The starting design was an 88-residue helical minibinder against a DUF4332 domain-containing protein from Synechococcus sp. RSCCF101, or possibly one domain of it.

Target: MPRLPPTYRHEQEVLEAAGIRSWSRLAALADRDLDRLSAAGLATAARLRRLRGQARMMAETGLPHEVAALLLHAGIPDAASLAAARPQDLVTQVGRLRRRLFRGAGGTPDLQQARSWIAAAHSGRIRSQSRPPN

Starting binder: MSESEKLFKYLSKLSSEDLEKFKEELADELEEFLKNNHPSEDSYIEFILRSFEKFKKKNKVKPGDNPLRAELILIEFFALFKDYKENQ

Here is the predicted structure of the unmutated complex.
């Protein structure tokens, strides 16, 4: 697992202390594990859920971590939400984030890029639903 | 053009390697700056720009085209600023 952004510094500390050092291990954590990890100190269950959501999106879609992180910041928390998104709405959501950062006109992803991200979520969900249980 | 737009345009034209190096070198400096200076948003952005200029002088940066990485870096720096303001 790469170094997390500074906003997750406390979450990184508790994850490392618990031996959770990979996106796949983070994706596998249950809610009770997140509650345990956030029970003492400054790490929060809400931030841990966002990180787990990013890890699960990466696993289900195959999208690069920077795309998964961008979508999370734009308010799309998981692959199911991404698969359900309309391309125009996704462009608007990411565009709102970019305008906030740049205090004016900013770039937005084009509809083609938005469709590509949504398609990755659909492909991952179809494969996941078709796989036999282990 | 706003300072954050200038920063985005500058960062988006760096290689991926230099972007990651800049992010990693600046992360600790940003946290210290926030704690010690209690900056306005404009002062925070100006500090990042000055740090970027120092980074360019210290390193022989390579050109690239990485707007998504640059955007994510800025999103994360602003998230740090907001986290700091909410916890004061």
């Amino acid at each position: 697992m790469p170094r997390l952004p500074p906003t997750y510094r406390h979450e990184q500390e508790v994850l490392e202390a618990a031996g959770i050092r990979s996106w796949s291990r983070l994706a596998a954590l249950a809610d009770r594990d997140l509650d345990r990890l956030s029970a003492a100190g400054l790490a929060t269950a809400a931030r841990l859920r966002r990180l787990r959501g990013q890890a699960r999106m990466m696993a289900e879609t195959g999208l690069p971590h920077e795309v998964a992180a961008l979508l999370l910041h734009a308010g799309i928390p998981d692959a199911a939400s991404l698969a359900a998104a309309r391309p125009q709405d996704l462009v608007t959501q990411v565009g709102r984030l970019r305008r906030r950062l740049f205090r004016g006109a900013g770039g937005t992803p084009d509809l083609q890029q938005a469709r590509s991200w949504i398609a990755a979520a659909h492909s991952g969900r179809i494969r996941s639903q078709s796989r036999p249980p282990n | 053009m706003s300072e954050s737009e200038k920063l985005f345009k500058y960062l988006s034209k760096l290689s991926s390697e230099d972007l990651e190096k800049f992010k990693e070198e600046l992360a600790d400096e940003l946290e210290e700056f926030l704690k010690n200076n209690h900056p306005s948003e404009d002062s925070y952005i100006e500090f990042i720009l000055r740090s970027f200029e120092k980074f360019k002088k210290k390193n022989k940066v390579k050109p690239g085209d990485n707007p998504l990485r640059a955007e994510l870096i800025l999103i994360e720096f602003f998230a740090l600023f907001k986290d700091y303001k909410e916890n004061q």

The binder's fourth helix made most of the contact, laying Leu72, Ile75 and Phe78 across a target surface that included Ala69, His73 and Leu101, with salt bridges on either side. Its first helix met the target's Leu101 and Phe102, and its second reached the target's Pro6 and Arg9. All structures and outcomes here were computed, not measured.

## Round 1

Changing Asp42 to Trp gave a binder predicted to fall far short of the starting design, which remained the template (the best design so far). Asp42, in the third helix, had no stable target contact, and the variant could not be placed reliably. The contacts do not explain why.

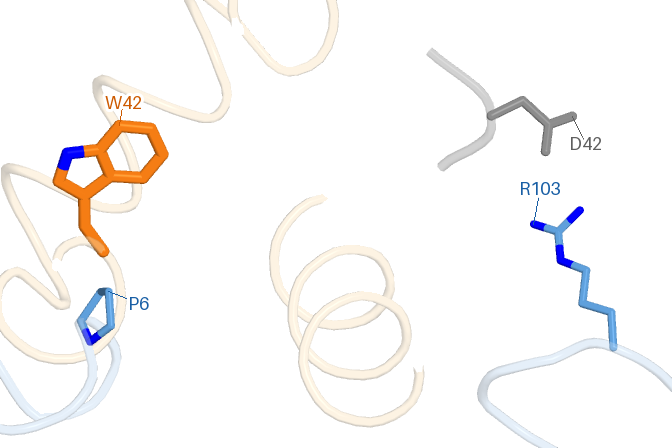
Asp42 to Trp, overlaid on the earlier pose near target Pro6 and Arg103, with the old side chain gray, the new one orange and target residues blue. In every panel, a dashed line is a polar contact in that particular model; the description keeps to bonds found in a majority of the models.

## Round 2

The Ala79 to Asp variant was judged far better in predicted binding and became the template. In the fourth helix, alanine had only grazed the target's Thr7 and His73. Aspartate hydrogen-bonded to the target's Tyr8 and His73 and formed a salt bridge with its Arg50, as the pose shifted. A short carboxylate probably satisfied polar partners that a methyl group could not.

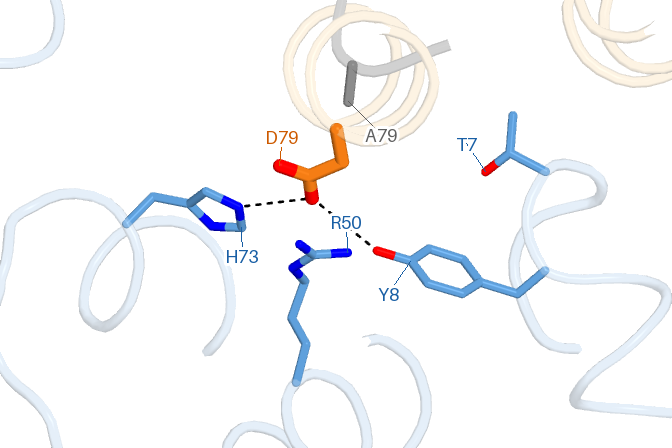
Ala79 to Asp, with target Thr7, Tyr8, Arg50 and His73.

## Round 3

With Phe8 to Asp and Glu24 to Ala, predicted binding worsened sharply, so the template stayed. Phe8, in the first helix, had rested against the target's Phe102, Ala105 and Gly106, while aspartate held no lasting contact. In the second helix, Ala24 gave up a salt bridge to the target's Arg3, and the pose moved. Losing the aromatic ring was a plausible cause, though the edits were not separated.

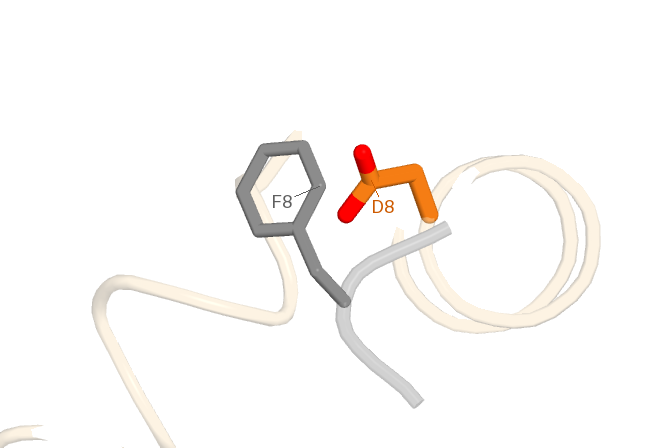
Phe8 to Asp, with the old binder overlaid on the new pose and no target residue near enough to draw.

## Round 4

The variant with Glu24 to Lys and Ile75 to Leu was expected to bind more strongly, and both edits were carried forward. Lys24 lost the bridge to the target's Arg3, suggesting that it was dispensable. Leu75 kept contact with the target's His73 but left its Leu101, while the binder's Leu72 reached the target's His65. Leucine generally suits helices better than isoleucine, but the contacts offered no clear explanation.

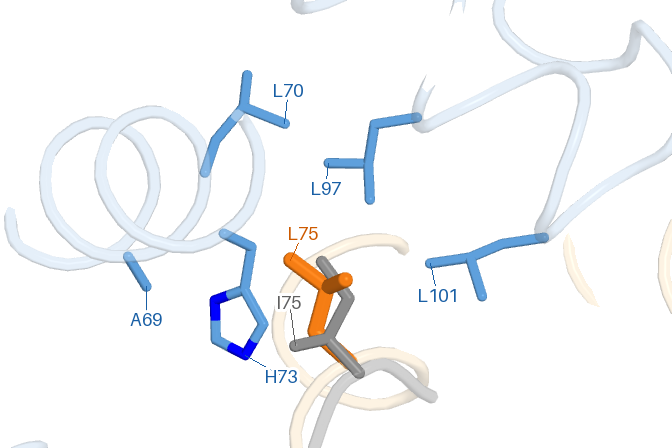
Ile75 to Leu, with target Ala69, Leu70, His73, Leu97 and Leu101.

## Round 5

Ser12 to Ala roughly matched the template in predicted binding and was not kept. Neither side chain engaged the target from this first-helix position, which may be why the swap mattered so little.

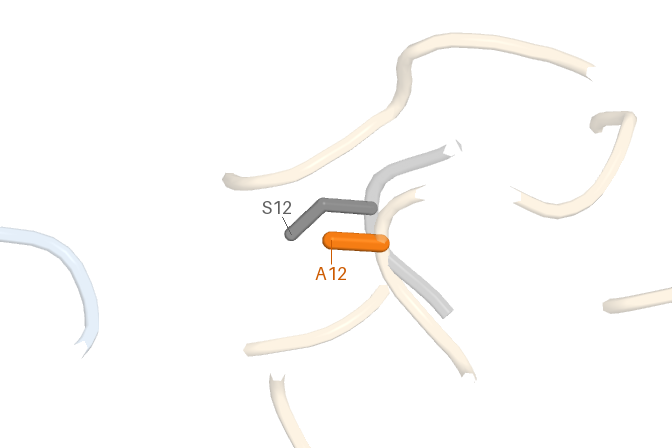
Ser12 to Ala, with no target residue near enough to draw.

## Round 6

The binder carrying Lys23 to Gln and Phe78 to Ala was predicted to do far worse than the template. Gln23 preserved the second helix's contact with the target's Pro6. Ala78 still touched the target's Leu101 and Phe102, but a methyl group covers much less hydrophobic surface than a ring. The binder's Asp79 also lost its hydrogen bond to the target's Tyr8. Poorer filling at position 78 seemed the likelier cause, and neither edit was kept.

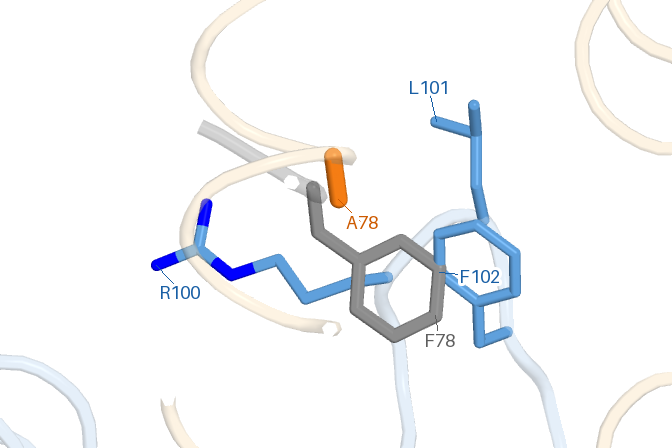
Phe78 to Ala, with target Arg100, Leu101 and Phe102.

## Round 7

Glu31 to Asn with Glu71 to Lys was judged far worse in modelled binding and was dropped. The glutamates had formed salt bridges with the target's Arg9 and Arg98, respectively, and both bridges disappeared. In a shifted pose, Lys71 hydrogen-bonded to the target backbone at Val94 and Gly106, apparently without compensating. Removing two acids and adding a base probably suited this arginine-rich face poorly.

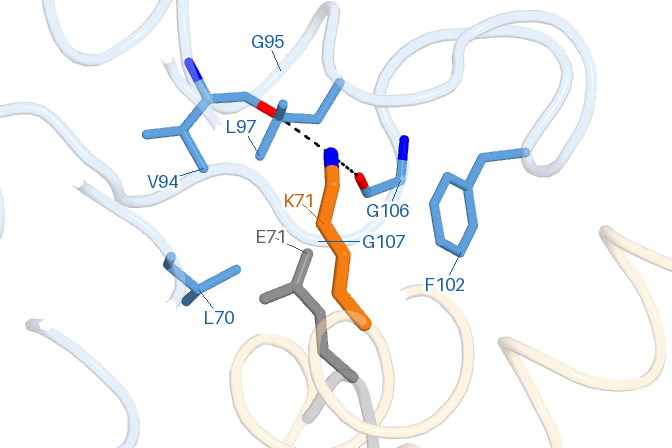
Glu71 to Lys, with target residues including Val94, Leu97, Phe102 and Gly106.

## Round 8

Predicted binding worsened with Glu5 to Ser and Lys24 to Asn, leaving the template in place. Glu5 had leaned on the target's Ala105, which the shorter serine only brushed. Position 24 skimmed the target's Pro6 either way. Reduced contact may have contributed, as may the lower helix propensity of both replacements.

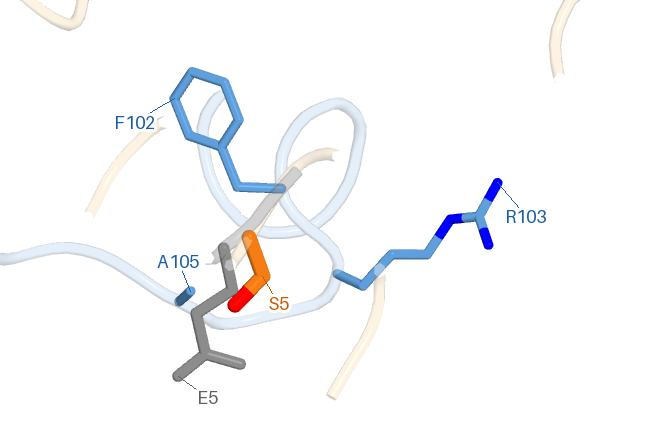
Glu5 to Ser, with target Phe102, Arg103 and Ala105.

## Round 9

The Glu71 to Leu and Leu72 to Val variant was expected to bind about as strongly as the template and was not adopted. Leu71 gave up the salt bridge but lay against the target's Leu70, Arg98 and Phe102. Val72 kept the target's Glu66 and lost its His65. Hydrophobic contact may have replaced the charge pair, or the two edits may have offset each other.

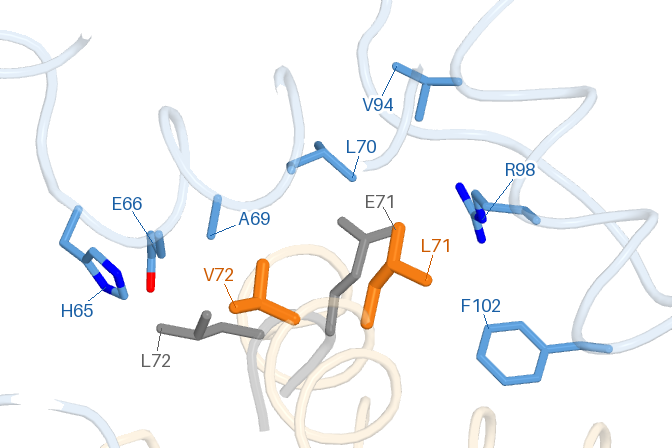
Glu71 to Leu and Leu72 to Val, with target residues including His65, Glu66, Leu70, Arg98 and Phe102.

## Round 10

Lys56 to Ile ranked below the template in predicted binding and was discarded. Neither residue held a target contact from the third helix, yet the binder's Ser4 lost its hydrogen bond to the target's Leu101, and Phe8 left the target's Phe102. The effect was presumably indirect, through the binder's own structure.

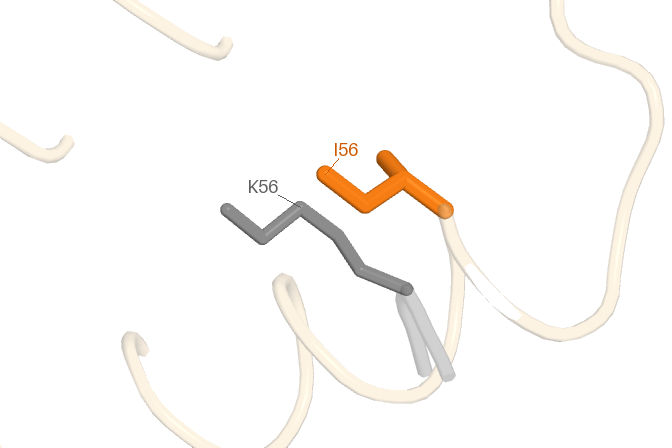
Lys56 to Ile, with no target residue near enough to draw.

## Round 11

A binder with Phe8 to Thr and Leu74 to Met was predicted to trail the template badly and was set aside. Met74, in the fourth helix, added the target's Leu101 to an existing contact with Phe102. Thr8, however, lost all of the ring's contacts, and the binder's Ser4 hydrogen bond vanished. This echoed round 3 and again pointed toward Phe8, without isolating it.

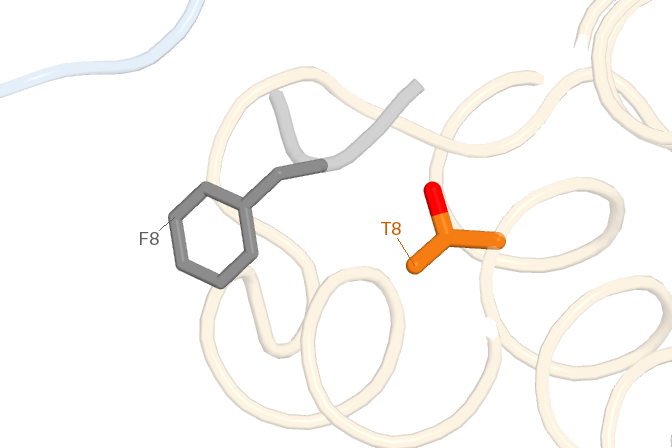
Phe8 to Thr, with the old binder overlaid on the new pose and no target residue near enough to draw.

## Round 12

Arg69 to Lys with Glu76 to Arg was judged far worse in predicted binding, so the template held. In the fourth helix, Arg69 had paired with the target's Glu66, and Glu76 had sat against its Pro5. No trustworthy pose emerged for the variant. A long, positive side chain at 76 may have been unwelcome there, but either edit could have been responsible.

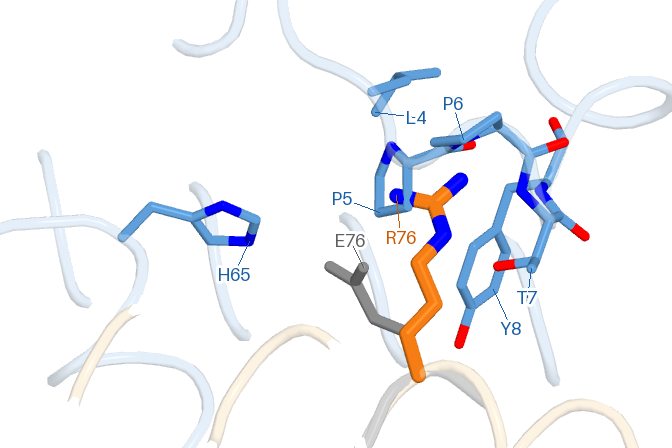
Glu76 to Arg, overlaid on the earlier pose near target Leu4 through Tyr8 and His65.

## Round 13

With Ser4 to Gly, predicted binding fell steeply, and serine was retained. It had hydrogen-bonded to the backbone of the target's Leu101, whereas glycine only grazed the neighbouring Phe102. This lone edit suggested that the hydroxyl anchored the first helix, although glycine may also have loosened the helix itself.

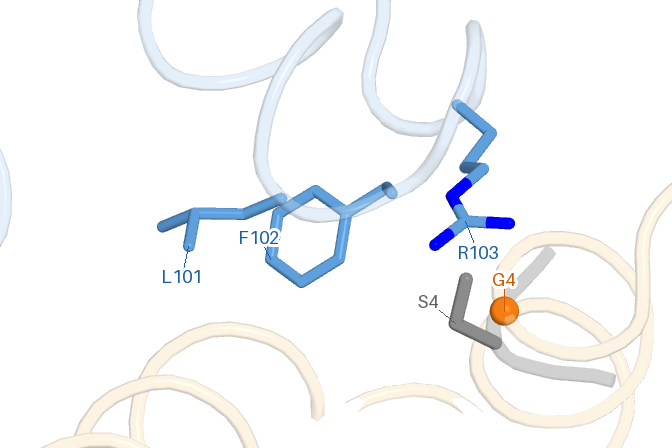
Ser4 to Gly, with target Leu101, Phe102 and Arg103.

## Round 14

The Phe33 to Tyr and Leu72 to Val variant was expected to bind more strongly and became the template. Position 33, in the second helix, had no lasting target contact before or after. Val72 traded the target's His65 for Ala69, and the binder's Leu68 settled against the target's Glu66 and Leu70. The smaller side chain may have allowed a closer fit, but valine had also appeared in the neutral round 9, and neither edit was tested alone.

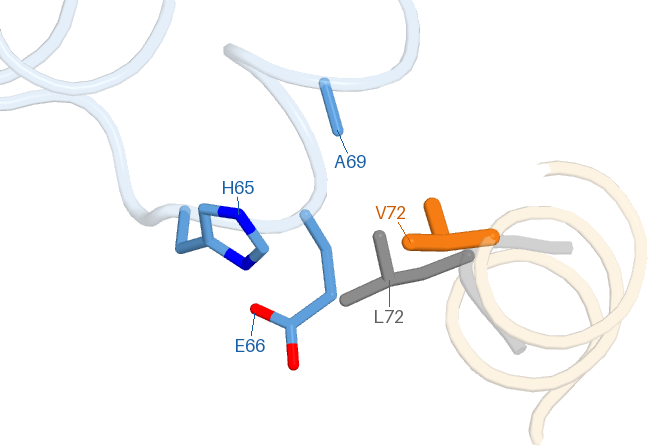
Leu72 to Val, with target His65, Glu66 and Ala69.

## Round 15

Glu71 to Asp with Asp79 to Leu ranked far below the template in predicted binding and was rejected. Asp71 kept the bridge to the target's Arg98 but no longer reached its Phe102. Leu79 still touched the target's His73, yet lost the hydrogen bonds and the bridge to its Arg50. Given round 2, removing that carboxylate probably did much of the damage.

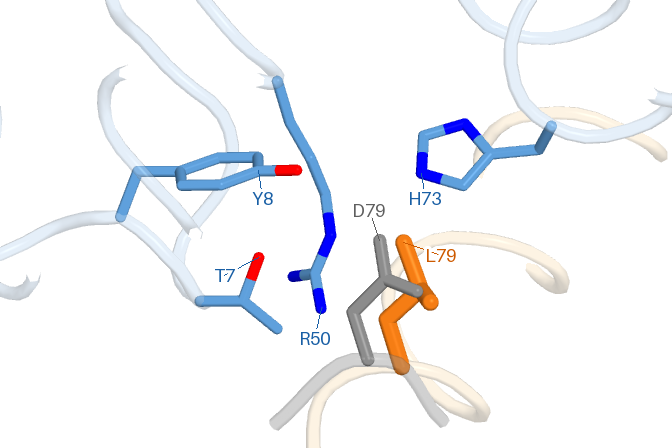
Asp79 to Leu, with target Thr7, Tyr8, Arg50 and His73.

## Round 16

The binder carrying Ser4 to Tyr and Glu76 to Met was predicted to fare far worse than the template and was not kept. The original residues had contacted the target's Leu101 backbone and Pro5, respectively, and the variant could not be positioned with confidence. Tyrosine may have been too bulky for serine's place, though round 12 had also lost its pose with Glu76 replaced.

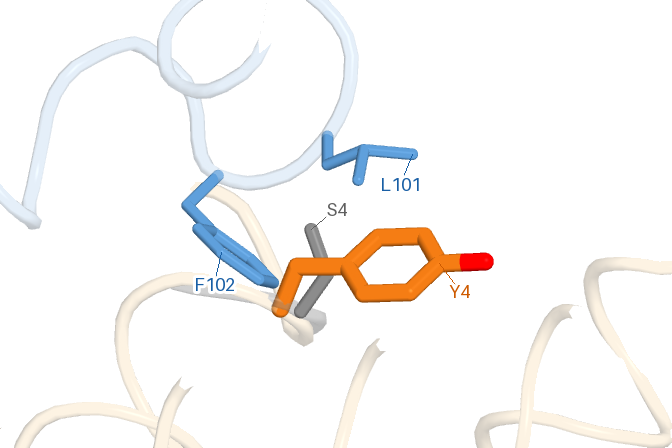
Ser4 to Tyr, overlaid on the earlier pose near target Leu101 and Phe102.

## The final design

The best design came from round 14 and carried Glu24 to Lys, Phe33 to Tyr, Leu72 to Val, Ile75 to Leu and Ala79 to Asp. Its interface was modelled with confidence, and its predicted binding was far better than the starting design's.

Final binder: MSESEKLFKYLSKLSSEDLEKFKKELADELEEYLKNNHPSEDSYIEFILRSFEKFKKKNKVKPGDNPLRAEVILLEFFDLFKDYKENQ

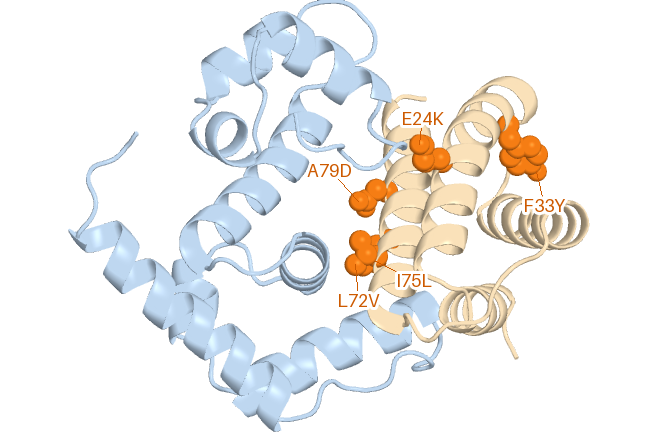
The final complex, with the target pale blue, the binder pale orange and side chains that differ from the start as orange spheres.

The predictions favored a short acid at binder position 79, facing the target's Tyr8, Arg50 and His73, and a small hydrogen-bonding serine at 4, against the target's Leu101 backbone. Both were supported by single edits. Paired edits suggested keeping aromatic rings at binder positions 8 and 78 around the target's Phe102, with aliphatic side chains at 72 and 75. The favored design also set Asp28, Glu31, Glu71 and Asp83 against target arginines, although leucine at 71 was tolerated alongside Val72.

The predictions argued against shrinking those rings, replacing Ser4 or Asp79, or changing Glu76 or the salt-bridging Arg69, though those last two were only tested in paired edits. Even away from the contacts, hydrophobic replacements for the binder's Asp42 and Lys56 lowered predicted binding.